How does a binder grip a surface where greasy and charged side chains sit side by side? Our target, a lipoprotein from Bacteroidota, offers a helical face that mixes leucines and alanines with lysine, arginine and glutamate, beside loops rich in asparagine. Covering the nonpolar atoms pays only if the polar ones still find partners.

Here is the target: MRKKHLLYTVALLLAFSSCHRSLEDRAARECKEYTERKCPTPDVNNTRMDSMVFEPSSRTIHYYHTLLGVADNEKAVTSKKAELRRALGEALKADPGTKGYKDAGFSFRYTYHSEKAPSKVLFDVTYTAKDYQR

And here is the starting nanobody: QVQLAESGGGLVQPGGSLRLSCSASGGFDDFLFTGWYRQAPGKQRELVASIFNIGGLLTNYADSVKGRFTISRDNVEKRVYLEMNNLKPEDTAVYYCNADNDEGDYWGQGTQVTVSS

Predicted complex (target, then binder):
């Protein structure tokens, strides 16, 4: 176990040393790669993701979406705004793909634009650790 | 005007199960929001479970029903379901189907669920 113990010790030191930096760097890289390779995503239930951006100063993963069809409706979104905020928060809590970032206390922001009027924001919400660590 | 119809209510013992169903004549594809609300005697109506037609994953549950109730939508059958397991006396209420879109906010007539020995 001498060689495994040495490799184990070196790997642990590198993992610990890079954890503070590699999480933010990893988030930035993953957001950039996902945006470049997958966005705009296919339309799913009247929604398309346009980009995913890491904002390092606030440690925030920011999702930009466009609402289409029946979801591209300011009146309906406003009517159910509280329910939508709760539903997105529950989806964030349940998402295993963000667990490492949630454990590290990252914030998550969701911005939804109108397809018919792309400069119009229909819904915008930010979740902090207080919102999803319950 | 859209017509919503609930079914599946009834009397059940504590720990039992029921499945509520809601139908809409045109189906649910045209609705941003579909949800189940309930109202117990002397209480205000409360959201139980909901689906937003946004992304693929936006369901939500009241804290009191998490892990026991499941909302789902079947676009072929044009129905929304509420699967209720491990029912408790506190779940006794009239349950209402709700659907909301750019044309209106629509409600069913309600179906009674009674959880009692």

Both chains are numbered sequentially, with no antibody scheme. Every structure and outcome here is computed, and none is confirmed by experiment.

At the start, the binder's CDR2 runs from the target's loop at Asn45 to its helix at Leu84 and Leu88, while CDR1 and CDR3 gather around the target's Lys80. Each variant mutates the incumbent, the best binder so far.

We begin in CDR3 with aspartate 102 to serine and glycine 104 to aspartate, and the modelled interface improves. Asp102 only leaned on the target's Asn73, whereas the small hydroxyl-bearing serine hydrogen-bonds to it and packs against Ala76. Position 104 has no lasting contact either way, so serine is the likelier cause. Both mutations stay.

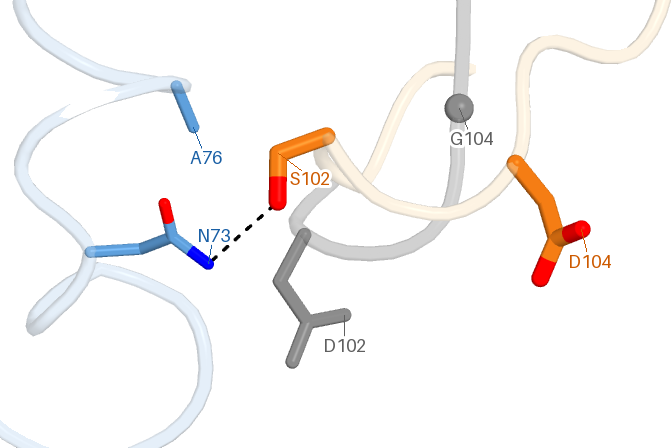
Aspartate 102 to serine and glycine 104 to aspartate, with the target's Asn73 and Ala76; old side chains are gray, new ones orange and target residues blue. These views use one predicted model apiece and draw its polar contacts as dashes; some don't hold up in repeat predictions, and the text doesn't count them.

Glycine 55 to leucine with serine 102 to tryptophan is predicted to be very harmful, and no reliable complex emerges. In the incumbent, Gly55 of CDR2 uses its backbone to hydrogen-bond with the target's Asn45 and Thr47. Both mutations put bulk where a small residue touches the target, so either could be responsible.

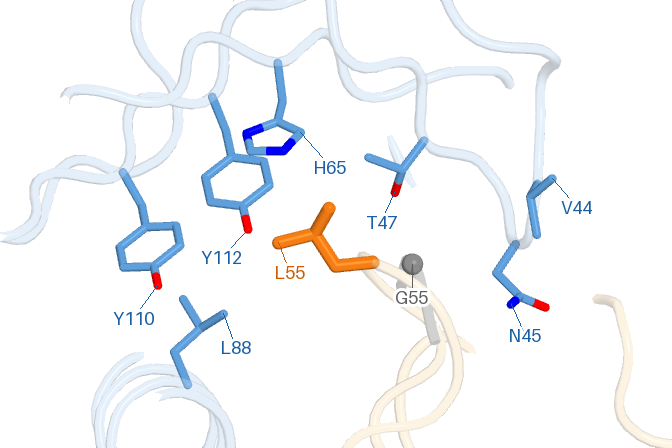
Glycine 55 to leucine, near the target's Asn45, Thr47 and Leu88.

Next come leucine 58 to isoleucine, aspartate 100 to leucine and serine 102 to aspartate. The modelled interface deteriorates. Ile58 adds the target's Ala87 to its contact with Leu88, and Leu100 settles against Ala76 and Lys80, but Asp102 gives up the hydrogen bond to Asn73. That loss may outweigh the added packing.

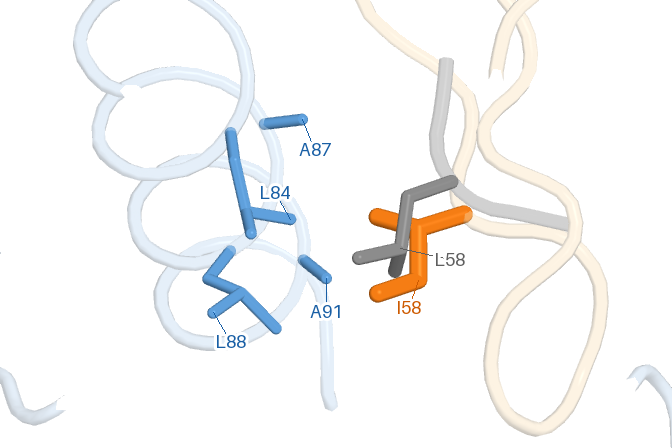
Leucine 58 to isoleucine, beside the target's Ala87 and Leu88.

With glycine 55 to leucine alone, the modelled interface deteriorates sharply. This one mutation suffices to leave the binder without a credible placement. Having no side chain, glycine can approach closely and adopt unusual backbone angles, and pairing with the main chain of the target's Asn45 probably needs one or both.

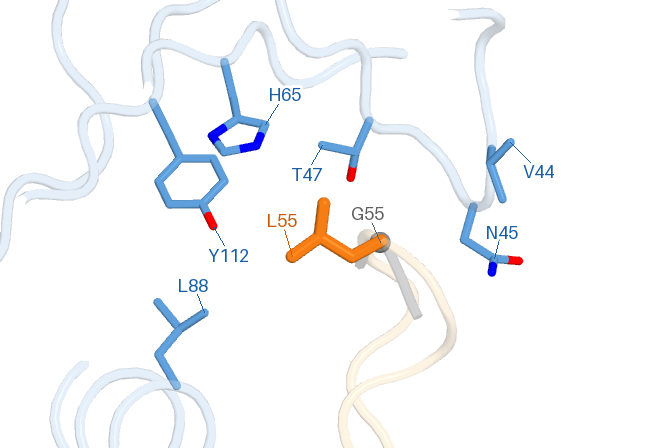
Glycine 55 to leucine, amid the target's Val44, Asn45, Thr47 and Tyr112.

Also in CDR2, asparagine 53 to glutamine and leucine 57 to glutamate are together predicted to be helpful. Gln53 keeps the backbone hydrogen bond to the target's Asn46, while Glu57 only grazes Asn45, where leucine packed. The framework's Asn60 trades a hydrogen bond with the target's Arg86 for two with the backbone of Glu83 and Ala87, so the gain may be indirect. This becomes the incumbent.

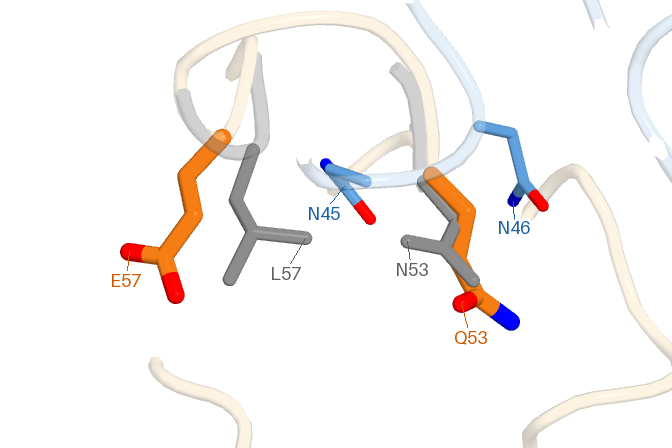
Asparagine 53 to glutamine and leucine 57 to glutamate, with the target's Asn45 and Asn46.

For glutamine 53 to serine with glycine 55 to asparagine, the modelled interface deteriorates greatly. Ser53 holds its backbone bond to the target's Asn46, and Asn55 even adds a hydrogen bond to Tyr112. But the main-chain pairing with Asn45 disappears, as do the binder's new Asn60 bonds. Even a polar side chain at 55 seems to disturb the fit.

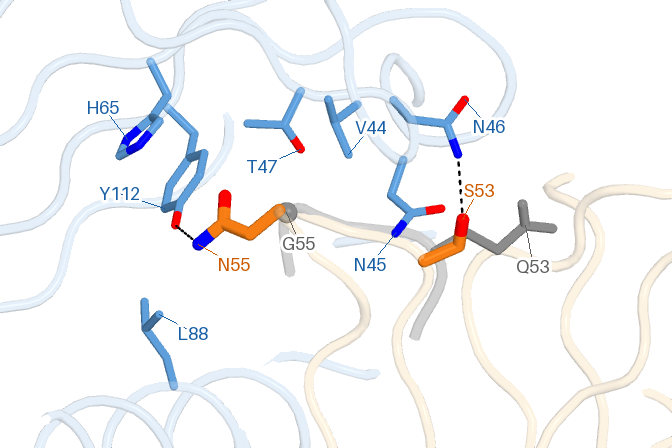
Glycine 55 to asparagine and glutamine 53 to serine, near the target's Asn45, Asn46 and Tyr112.

Glycine 55 to isoleucine, paired with serine 102 to aspartate, is predicted to be severely harmful. No dependable pose remains. A branched side chain plausibly crowds the approach to the target's Asn45, though losing serine's packing on Lys75 and Ala76 may contribute.

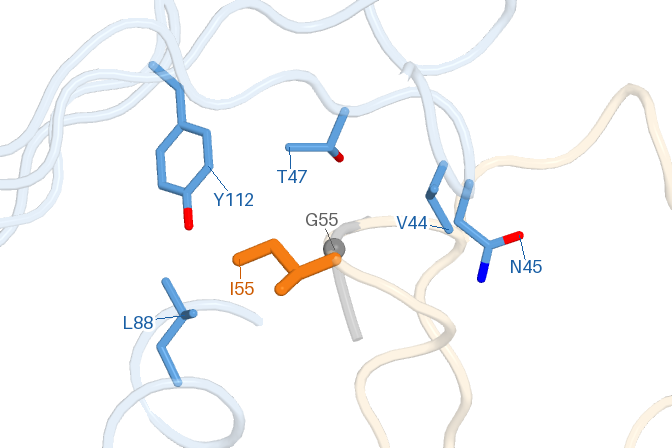
Glycine 55 to isoleucine, by the target's Asn45 and Thr47.

Now take phenylalanine 33 to tyrosine, phenylalanine 52 to tryptophan and glutamate 103 to aspartate: the modelled interface improves. Tyr33 in CDR1 keeps packing on the target's Lys80 and adds packing and a hydrogen bond with Glu83. Trp52 in CDR2 covers Lys80, Glu83 and Leu84, as phenylalanine did, and Asp103 merely brushes Lys75. The binder's Asp105 also gains a salt bridge to Lys80. Aromatic rings suit the carbon stems of these charged residues, but the credit cannot be divided. All three carry forward.

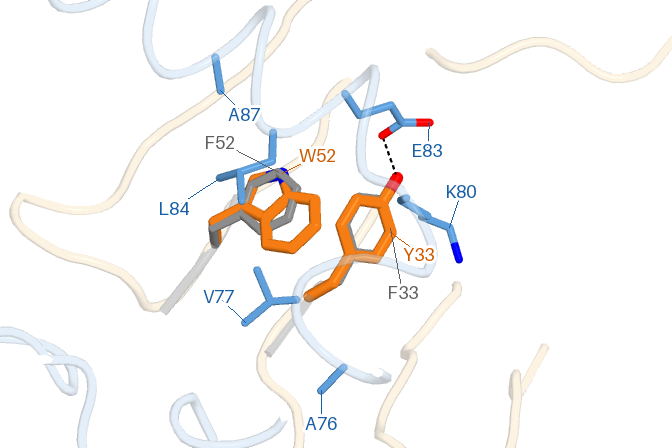
Phenylalanine 52 to tryptophan and phenylalanine 33 to tyrosine, against the target's Lys80, Glu83 and Leu84.

Threonine 34 to valine plus asparagine 101 to aspartate is predicted to be harmful. Neither position, in CDR1 and CDR3 respectively, steadily touches the target before or after, so the contacts offer no explanation.

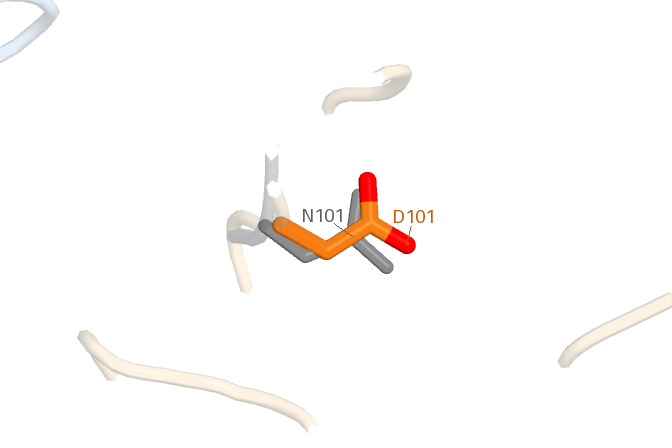
Asparagine 101 to aspartate, with no target residue near enough to draw.

When we change aspartate 30 to tryptophan, isoleucine 54 to alanine and serine 102 to glutamine, the modelled interface deteriorates drastically. The complex becomes uncertain. In the incumbent, Asp30 hardly reaches the target's Val70, Ser102 makes a backbone bond with Lys75, and Ile54 in CDR2 rests on Leu84. Shrinking that isoleucine could leave a hydrophobic gap, but it is one suspect among three.

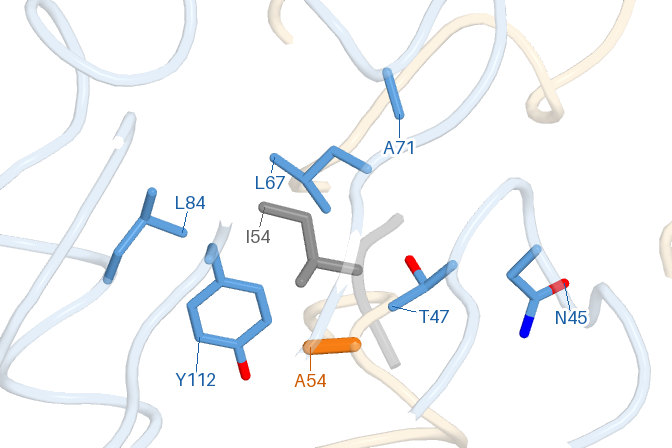
Isoleucine 54 to alanine, near the target's Leu67 and Leu84.

Aspartate 100 to leucine, by itself, is predicted to be helpful. The aspartate has a hydrogen bond to the target's Ser79 and a salt bridge to Lys80, and leucine exchanges both for packing on Ala76 and Lys80. The binder's Asn98 now hydrogen-bonds to that lysine and Asp105 still pairs with it, so covering its stem may be worth more than another counter-charge. We keep Leu100, whose earlier setback may have come from its companions.

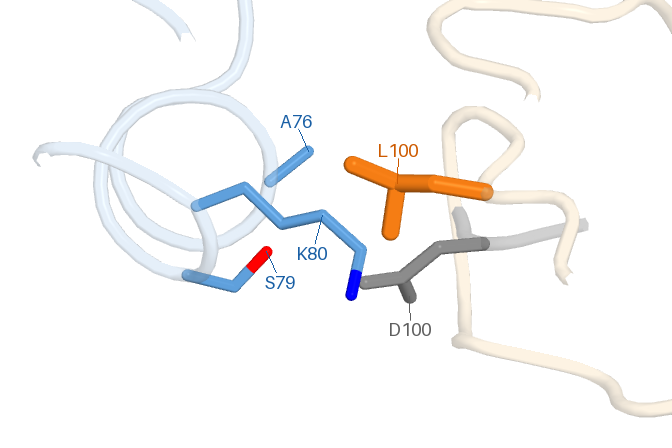
Aspartate 100 to leucine, beside the target's Ala76, Ser79 and Lys80.

With glycine 56 to valine and aspartate 105 to lysine, the modelled interface deteriorates. Val56 in CDR2 only skims the target's Val44 and Asn45, adding little over glycine. Reversing the charge at 105 removes the salt bridge to Lys80, the more obvious cost.

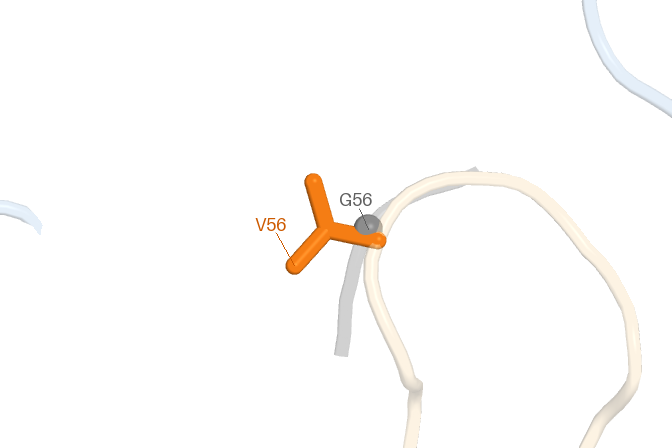
Glycine 56 to valine, with no target residue close enough to show.

Glycine 56 to arginine alongside leucine 100 to glutamine is predicted to be harmful. Arg56 finds a salt bridge to the target's Asp95 and Gln100 a hydrogen bond to Ser79. Yet leucine's packing is gone, along with the binder's contacts from Ile54 to Leu67 and from Asn98 to Lys80. The new polar links apparently do not compensate.

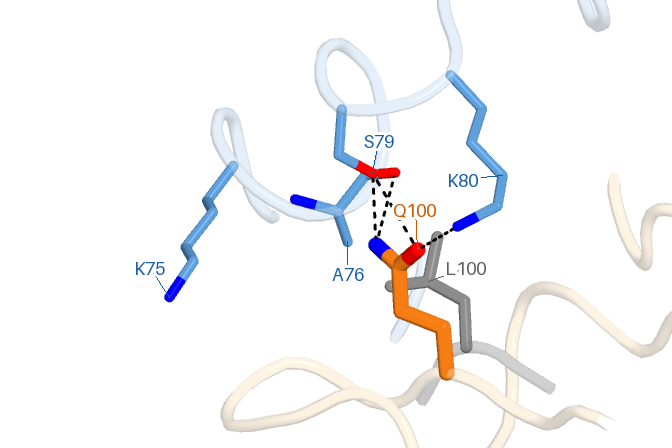
Leucine 100 to glutamine, near the target's Ala76, Ser79 and Lys80.

Combine tryptophan 52 to glutamine, glycine 55 to phenylalanine and glycine 56 to threonine, and the modelled interface deteriorates severely, with no trustworthy pose. This removes the ring from the target's helix and adds bulk beside its Asn45, and either could undo the fit.

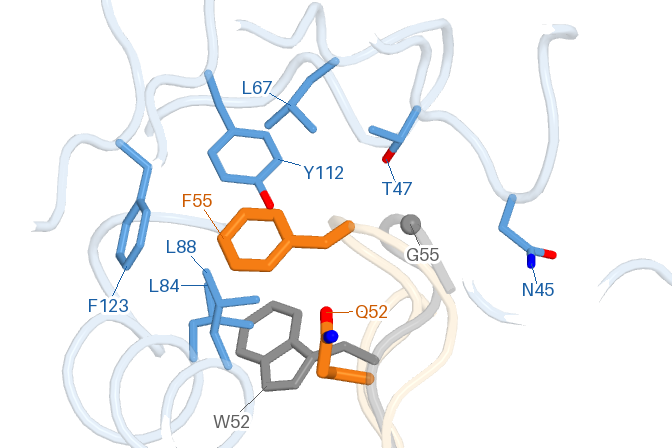
Glycine 55 to phenylalanine and tryptophan 52 to glutamine, around the target's Asn45, Thr47 and Leu84.

Isoleucine 54 to alanine with serine 102 to phenylalanine is predicted to be very harmful. The binder has no clear placement, so Ile54's packing on the target's Leu67 and Leu84 has no visible replacement. Both Ala54 variants also enlarge residue 102, here backbone-bonded to Asn73, and we cannot separate the two effects.

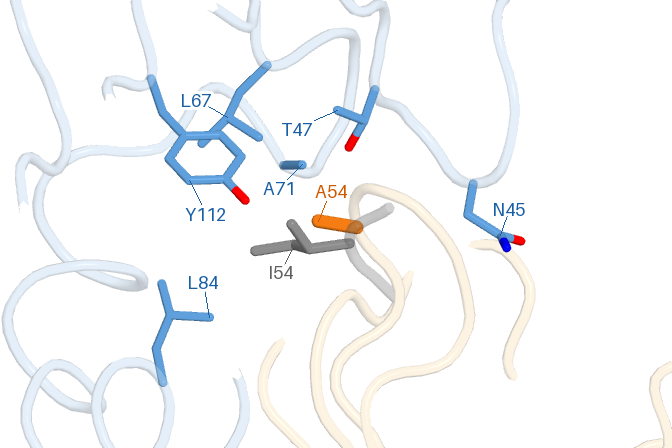
Isoleucine 54 to alanine, facing the target's Leu67, Ala71 and Leu84.

On changing just tryptophan 52 to proline, the modelled interface deteriorates steeply, leaving no convincing complex. Proline cannot span the target's Lys80, Glu83 and Leu84, and its rigid backbone may also distort CDR2.

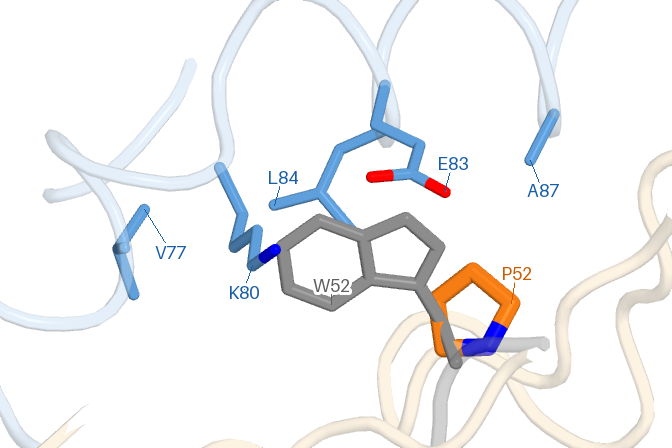
Tryptophan 52 to proline, opposite the target's Lys80, Glu83 and Leu84.

Aspartate 30 to glycine with tryptophan 52 to phenylalanine is predicted to be harmful. Position 30 stays marginal to the target's Val70. Phe52 reaches the same helix residues as tryptophan, but the binder's Ile54 loses Leu67. The larger ring may seat the loop better, although the glycine could also matter.

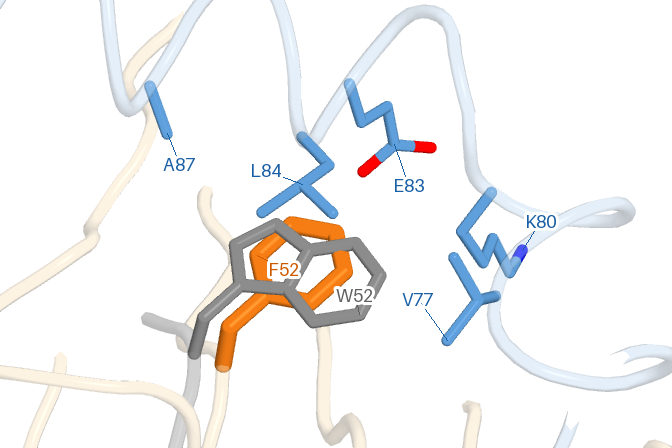
Tryptophan 52 to phenylalanine, against the target's Lys80, Glu83 and Leu84.

Under phenylalanine 31 to tryptophan, leucine 58 to tryptophan and threonine 59 to glycine, the modelled interface deteriorates heavily and the pose is unresolved. In the incumbent, Phe31 and Thr59 scarcely meet the target, while Leu58 fits against its Ala87 and Leu88. Overfilling that spot is a reasonable guess, though untested alone.

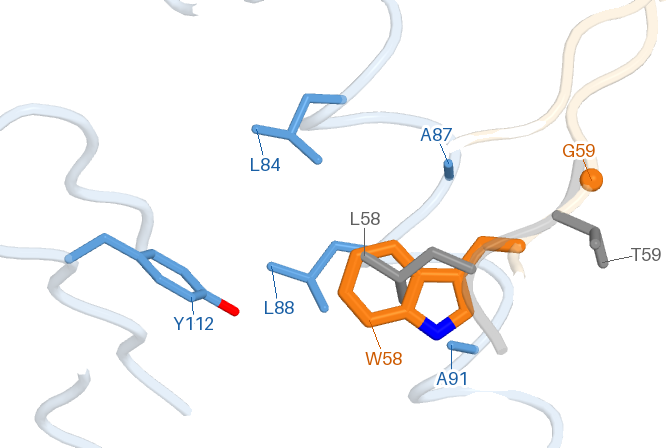
Leucine 58 to tryptophan and threonine 59 to glycine, near the target's Ala87, Leu88 and Ala91.

The best design overall is therefore the variant that introduces Leu100 alone, retaining Tyr33, Trp52, Gln53, Glu57, Ser102, Asp103 and Asp104. Its interface is confidently predicted and far better than the starting one.

Its sequence is: QVQLAESGGGLVQPGGSLRLSCSASGGFDDFLYTGWYRQAPGKQRELVASIWQIGGELTNYADSVKGRFTISRDNVEKRVYLEMNNLKPEDTAVYYCNALNSDDDYWGQGTQVTVSS

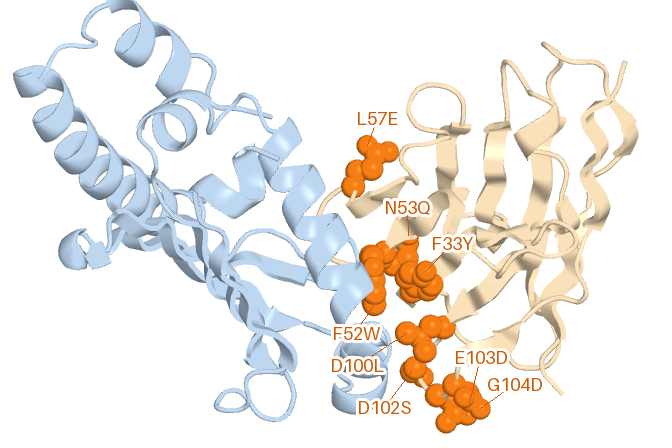
The final complex, with the target pale blue, the binder pale orange and side chains that differ from the start as orange spheres.

So what does this target want? The predictions favor glycine at binder position 55, its backbone paired with the target's Asn45, flanked by aliphatic side chains at 54 and 58 for Leu67, Leu84 and Leu88. They favor aromatics at 33 and 52 across the target's Lys80 and Glu83, leucine at 100 on the lysine's stem, and Asn98 and Asp105 for its charged tip. At 102, small, polar serine fares best. They argue against every side chain tried at 55 and proline at 52 and, less certainly, against shrinking 54, enlarging 58 or 102, or putting a positive charge at 105.